The target was an OmpA-like domain-containing protein from unclassified Elusimicrobiota.

Target sequence: MQKLIVLDDTHFEFDSATLTKEGAKIVIQNIQIPRETPEAKIRIAGYASASGTEEYNQKLSERRAKSVKEILIAGNIAPERLTTIGYGETRPVLFEPMPKHIDSKEARANMRVLFEIIVK

Starting minibinder sequence: MTPRQRRLVAREEGYEAALARAVEEIEHTQEVLGDSERGRARVARLRRLLKNLVREFEVTRAAYQ

Backbone model:
């Protein structure tokens, strides 16, 4: 069973891996979820919209996942339970017919970070 | 809202901003200094600060409940 915590584009500064206050709040308010499953591995997956280059979006998605990981570690989640991965723009939830529209509904839905709790 | 509740809300908002800034500083330090000795030392210090902030945030939230 997987539990997901979702951050979206409003939880990071524009075009940045820097968390907003709101983003940091979401992570810390939900820190009990990984604590309640102490044997579970956690994948922190970053995603990006289709705007920008693939290389840029890959790096941005990885950095955003890493920012979230830092708060989890500070909350005493064992680092060996945590894996970050950036998928860049390769895992859209909505097709972006106009990738240059960086603030479109599709782009915003695709710009996210997921906590994927993997129970094994 | 009681005066105690106002103080707790203000402290939580301050901790949230401090959490975000500490994470930003860790990322920036790693970007600029990489895996250097200075970089690792600063990141370690920032991570200790971050751990303390998380602890204080949770203590504050528990007292508010």
């Amino acid at each position: 069973m997987q539990k997901l915590i979702v951050l979206d584009d409003t939880h990071f500064e524009f075009d940045s891996a820097t968390l907003t206050k709101e983003g940091a709040k979401i992570v810390i308010q939900n820190i009990q979820i990984p604590r309640e499953t102490p044997e579970a591995k956690i994948r922190i997956a970053g995603y990006a919209s289709a705007s920008g280059t693939e290389e840029y979006n890959q790096k941005l998605s990885e950095r955003r996942a890493k920012s979230v990981k830092e708060i989890l570690i500070a909350g005493n989640i064992a680092p060996e339970r945590l894996t970050t991965i950036g998928y860049g723009e390769t895992r859209p939830v909505l097709f972006e017919p106009m990738p240059k529209h960086i603030d479109s509904k599709e782009a915003r839905a695709n710009m996210r970070v997921l906590f994927e709790i993997i129970v094994k | 809202m009681t005066p105690r509740q106002r103080r707790l809300v203000a402290r939580e908002e301050g901790y949230e901003a401090a959490l975000a800034r500490a994470v930003e500083e860790i990322e920036h330090t790693q970007e600029v200094l990489g895996d250097s000795e200075r970089g690792r030392a600063r990141v370690a210090r920032l991570r200790r600060l971050l751990k303390n902030l998380v602890r204080e945030f949770e203590v504050t939230r528990a007292a508010y409940q």

All structures and outcomes described here were computed, and none was measured experimentally.

The first step, Glu16→Tyr, improved predicted affinity over the starting sequence. In the binder's first helix, Glu16 had rested against target Lys25, whereas the tyrosine reached target Lys21, Lys25 and Ile28. Its ring probably suited the nonpolar surface formed by the isoleucine and the lysine stems. Binder Glu13 also gained a salt bridge to target Lys21, and binder Glu27 met target Ala17. This variant became the parent sequence.

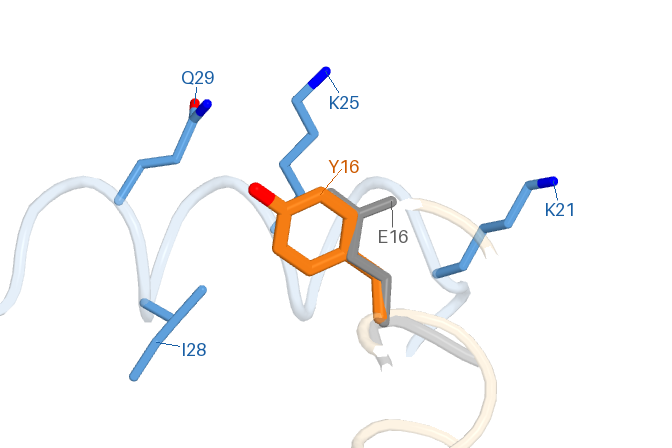
Glu16→Tyr beside target Lys21, Lys25, Ile28 and Gln29, with the old side chain gray, the new one orange and target residues blue. In every panel, a dashed line is a polar contact in that particular model; the description keeps to bonds found in a majority of the models.

Within the binder, Glu27→Asp sharply decreased predicted affinity. Glu27, further along the first helix, had touched target Ala17 and formed a salt bridge with target Arg63. The variant could not be placed reliably on the target. Aspartate keeps the charge but is one carbon shorter, which suggested that reach mattered here. Glu27 was kept.

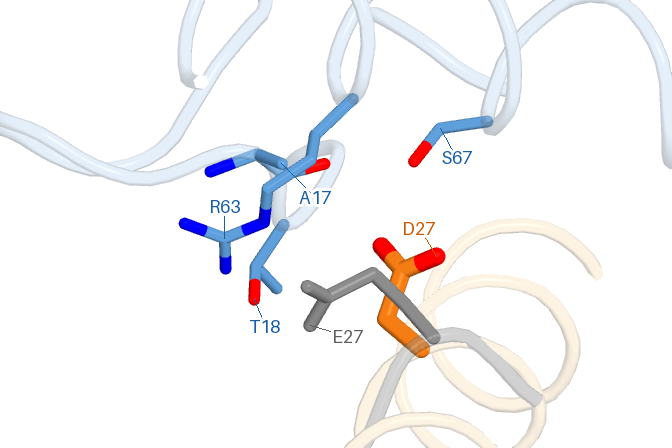
Glu27→Asp laid onto the parent's pose, with target Ala17, Thr18, Arg63 and Ser67.

Arg47→Tyr was flagged for a large loss of predicted affinity. Arg47, in the binder's second helix, had formed a salt bridge with target Glu70, and with tyrosine no dependable binding arrangement emerged. A neutral ring cannot supply the positive charge that this acidic spot appeared to favor. The substitution was dropped.

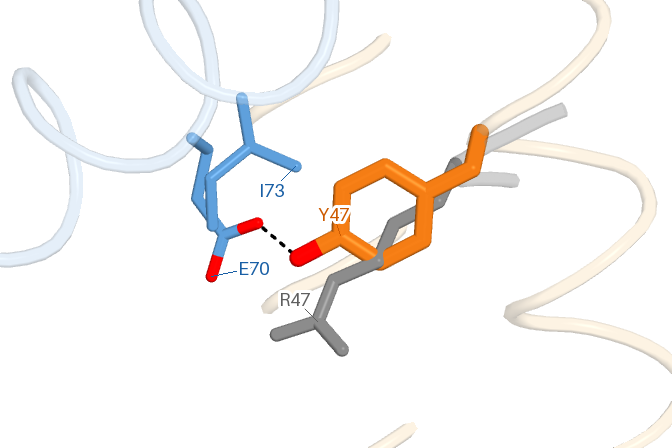
Arg47→Tyr near target Glu70 and Ile73.

Set against the parent sequence, Ala20→Tyr + Val23→Thr was far inferior in modelled binding. In the first helix, Ala20 had only grazed target Leu19, Thr20, Lys21 and Ala24, while Val23 had nestled against target Ser67, Glu70 and Ile71. The variant's placement was uncertain. A bulky ring may have crowded position 20, or a hydroxyl may have been unwelcome at position 23, but the effects could not be separated. Neither was kept.

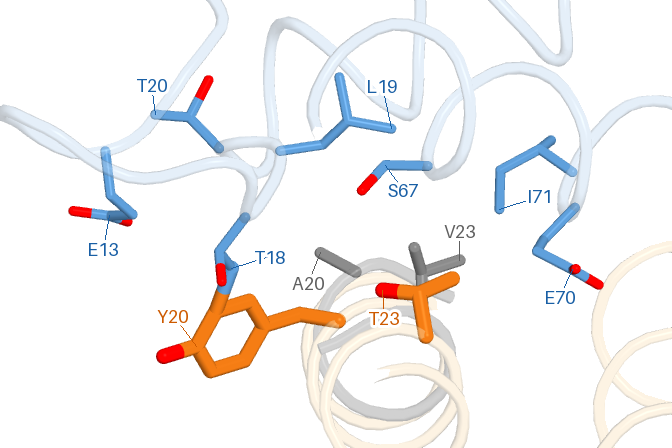
Ala20→Tyr + Val23→Thr among target residues including Leu19, Thr20, Ser67, Glu70 and Ile71.

With Leu19→Asn, predicted affinity fell far below that of the parent sequence. Binder Leu19 had made a hydrophobic contact from the first helix to target Ile28, and the variant had no trustworthy bound structure. A polar amide was probably a poor neighbor for isoleucine, whose side chain offers no hydrogen-bond partner. The parent sequence stood.

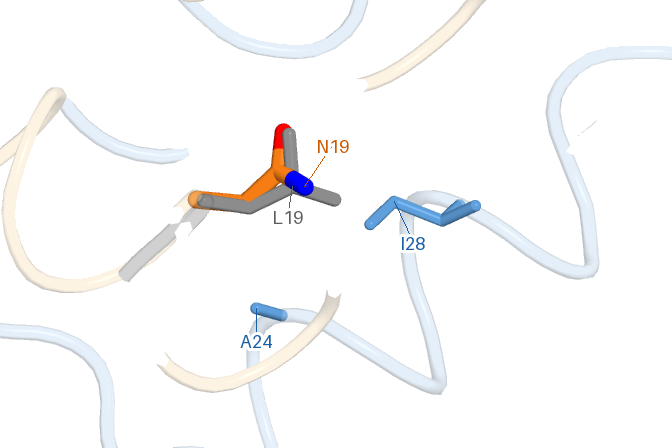
Leu19→Asn opposite target Ala24 and Ile28.

The Val23→Gln substitution decreased the binder's computed affinity. Where valine had fitted against target Ser67, Glu70 and Ile71, glutamine hydrogen-bonded to the Ser67 backbone and still touched Ile71, but the binder shifted. Binder Tyr16 left target Lys25 and Ile28, meeting target Thr20 and hydrogen-bonding to the target's Glu13 and Leu19 backbone. Binder Leu19 also lost target Ile28. The new hydrogen bonds apparently did not repay the lost packing, and valine stayed.

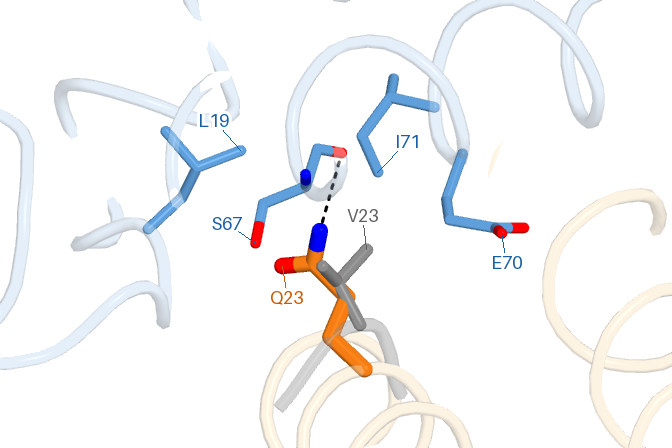
Val23→Gln with target Leu19, Ser67, Glu70 and Ile71.

Glu31→Arg registered as making little difference to predicted affinity. Glu31, late in the first helix, had formed a salt bridge with target Arg63, and the substitution put a positive charge near that arginine instead. The contacts did not explain this tolerance, though binder Glu27 may have been the more important partner for Arg63. The substitution was not carried forward.

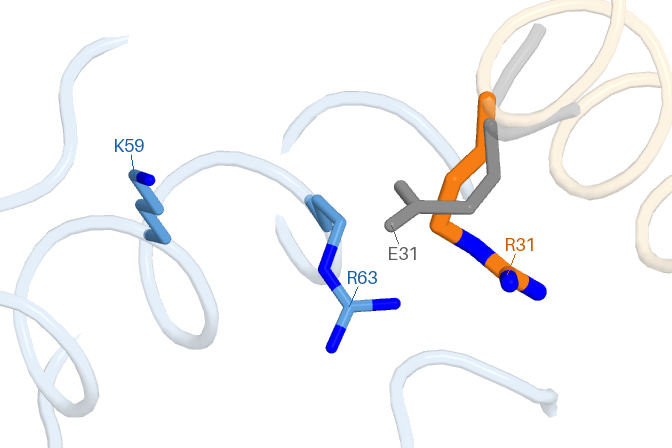
Glu31→Arg near target Lys59 and Arg63.

Compared with the parent sequence, Tyr16→Gln was predicted to bind far more weakly. The tyrosine had lain across target Lys21, Lys25 and Ile28, and the glutamine variant found no convincing position on the target. A flexible, polar side chain probably could not cover this patch as the ring had. Tyr16 remained.

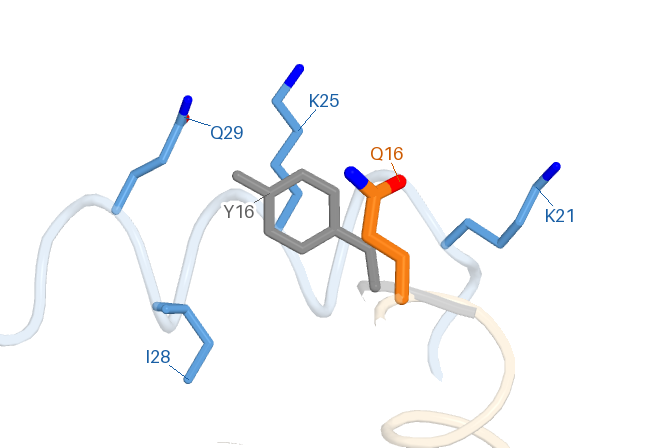
Tyr16→Gln beside target Lys21, Lys25, Ile28 and Gln29.

After Phe57→Ala, predicted affinity was greatly diminished. Phe57, in the second helix, had no consistent target contact in this parent, yet the variant could not be positioned with confidence. Direct contacts therefore did not explain the loss, although the ring may have supported neighboring binder side chains. The parent sequence was unchanged.

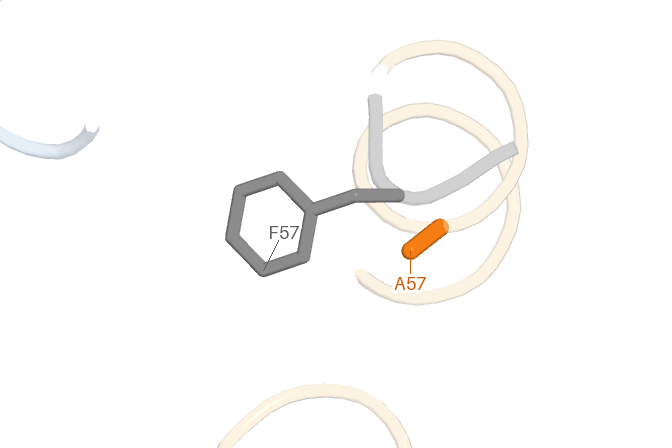
Phe57→Ala laid onto the parent's pose, with no target residue close enough to be drawn.

Within the first helix, Leu19→Ala + Glu24→Gly increased the binder's expected affinity. Binder Leu19 had leaned on target Ile28, and Ala19 only brushed target Ala24 and Ile28. Gly24 likewise kept just a trace of the glutamate's contact with target Thr18. In the second helix, binder Leu50 gained target Ile71 while binder Val54 lost target Ile28. Smaller side chains may have let the helices settle differently, but neither substitution could be credited alone. Both entered the parent sequence.

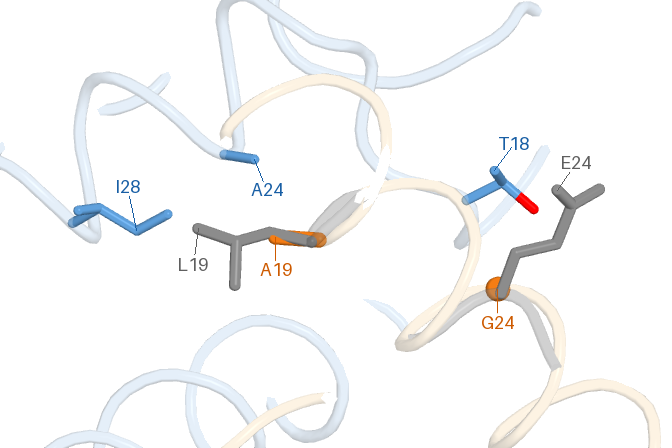
Leu19→Ala + Glu24→Gly with target Thr18, Ala24 and Ile28.

Arg61→Lys was flagged for a predicted loss of affinity. Near the end of the second helix, Arg61 had lightly touched target Gln29, whereas lysine made no lasting contact, and binder Leu50 lost target Ile71. Since the charge was conserved, arginine's longer reach and broader hydrogen-bonding group may have mattered. Arg61 was retained.

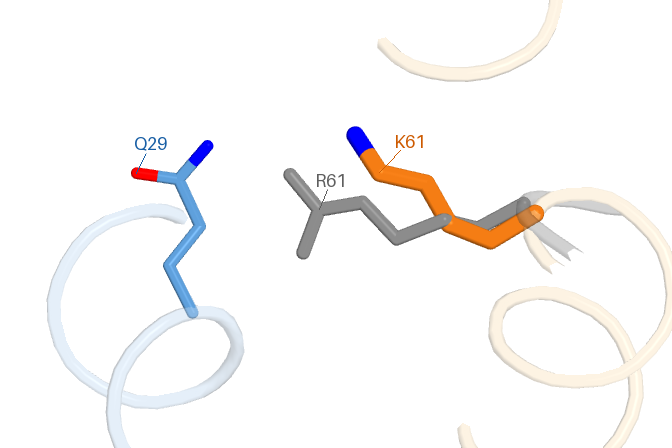
Arg61→Lys near target Gln29.

Set against the parent sequence, Glu58→Arg was inferior in computed binding. Glu58, in the second helix, had formed a salt bridge with target Arg35. The new arginine still lay against Arg35, but probably replaced attraction with repulsion. Binder Glu27 also lost target Ala17, and binder Leu50 lost target Ile71. The variant was set aside.

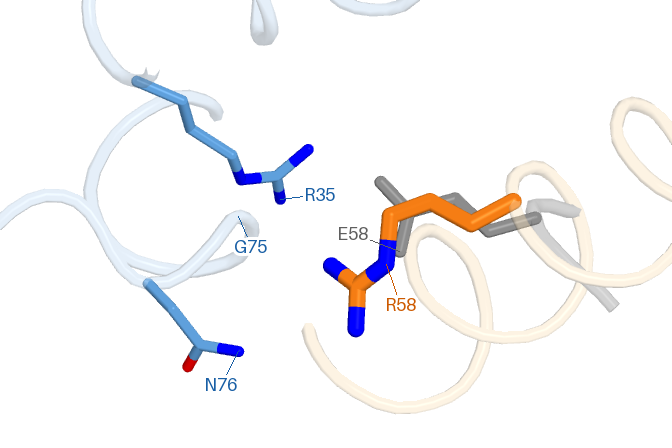
Glu58→Arg with target Arg35, Gly75 and Asn76.

With Tyr16→Trp, predicted affinity dropped below that of the parent sequence. Tyrosine had covered target Lys21, Lys25 and Ile28 and hydrogen-bonded to target Gln29, while tryptophan kept only the lysines. The salt bridge from binder Glu13 to target Lys25 disappeared, as did the contact between binder Glu27 and target Ala17. Tyrosine's shape and hydroxyl seemed to suit the site better than a larger ring, and it stayed.

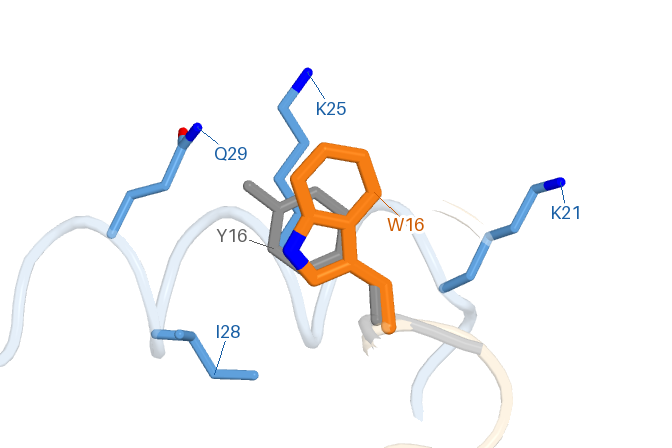
Tyr16→Trp beside target Lys21, Lys25, Ile28 and Gln29.

Together, Val23→Gln + Gly24→Gln greatly decreased the binder's modelled affinity. Gln23 touched and hydrogen-bonded to target Ser67 and Leu19, the latter through its backbone, but gave up valine's contacts with target Glu70 and Ile71. Gln24 rested on target Thr18, which glycine had scarcely reached. Binder Tyr16 gained packing against target Gln29, and binder Ile26 lost target Glu70. Gln23 had been unfavorable alone in an earlier parent and probably contributed, while the share of Gln24 was unknown. Neither was adopted.

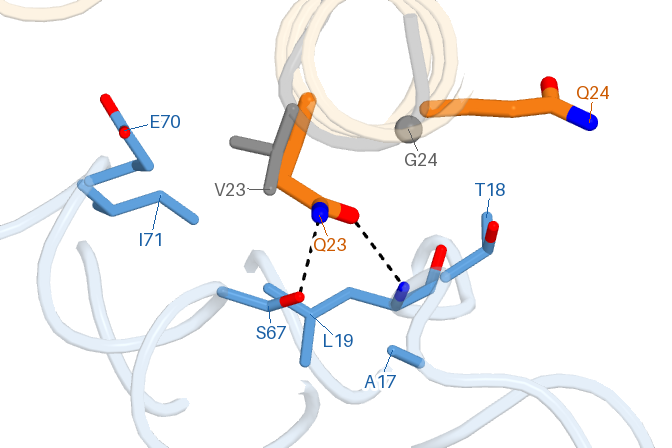
Val23→Gln + Gly24→Gln among target Ala17, Thr18, Leu19, Ser67, Glu70 and Ile71.

Glu58→Gln registered as a loss of predicted affinity. The salt bridge with target Arg35 gave way to a faint contact, and binder Leu50 again lost target Ile71. Glutamine is about the size of glutamate but neutral, so this step, along with the arginine variant, pointed to negative charge as the useful feature. Glu58 was kept.

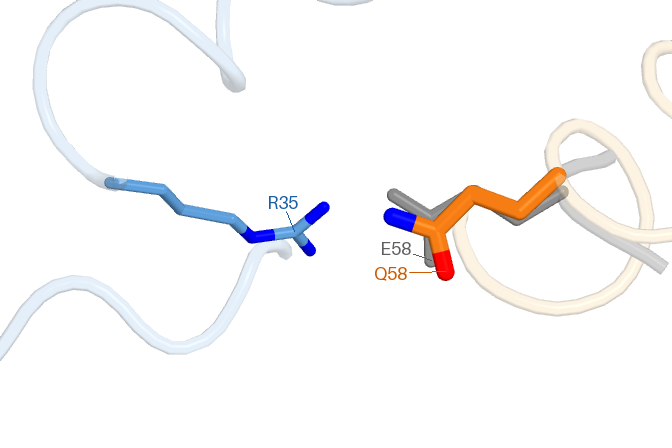
Glu58→Gln opposite target Arg35.

Phe57→Ala, now set against the parent sequence carrying Ala19 and Gly24, was far superior in predicted binding. Here Phe57 had pressed on target Ile28, which alanine only skimmed. Binder Val54 regained Ile28, while target Gln29 gained a hydrogen bond from binder Glu12 and packing from binder Tyr16. Binder Tyr16, Glu27 and Leu50 lost target Lys21, Ala17 and Ile71, respectively. The same substitution had fared very poorly alongside Leu19 and Glu24, so removing the ring may have allowed a better fit only once the first helix had been trimmed. Ala57 was carried forward.

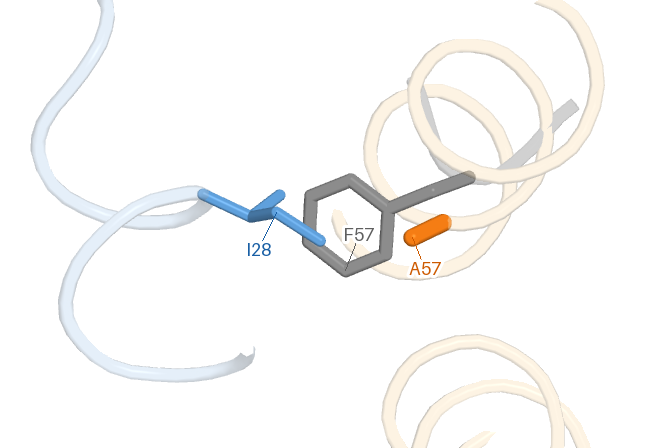
Phe57→Ala next to target Ile28.

The best design overall carried Glu16→Tyr + Leu19→Ala + Glu24→Gly + Phe57→Ala. It was predicted to bind far better than the starting sequence, and its interface was modelled with confidence.

Final sequence: MTPRQRRLVAREEGYYAAAARAVGEIEHTQEVLGDSERGRARVARLRRLLKNLVREAEVTRAAYQ

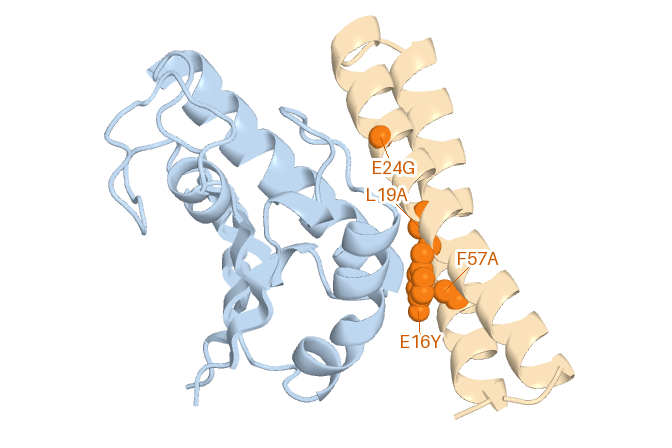
The whole final complex, with the target pale blue, the binder pale orange and side chains that differ from the start as orange spheres.

Overall, the predictions favored a binder with tyrosine at position 16, lying over target Lys25 and Ile28 and hydrogen-bonding to target Gln29, and a compact nonpolar valine at 23 against target Ser67, Glu70 and Ile71. They also favored complementary charges with enough reach: binder Glu27 for target Arg63, binder Arg47 for target Glu70, and binder Glu58 for target Arg35. Arginine was preferred to lysine at binder position 61, near target Gln29, while position 31 accepted either charge.

Small residues at binder positions 19, 24 and 57 were favored as a set, with Ala57 helping only after the other two were in place. The predictions argued against asparagine at 19, glutamine at 23, the combination of Tyr20 and Thr23, and glutamate, glutamine or tryptophan at 16. They also disfavored shortening Glu27, replacing Arg47 with tyrosine, and neutralizing or reversing the charge of Glu58.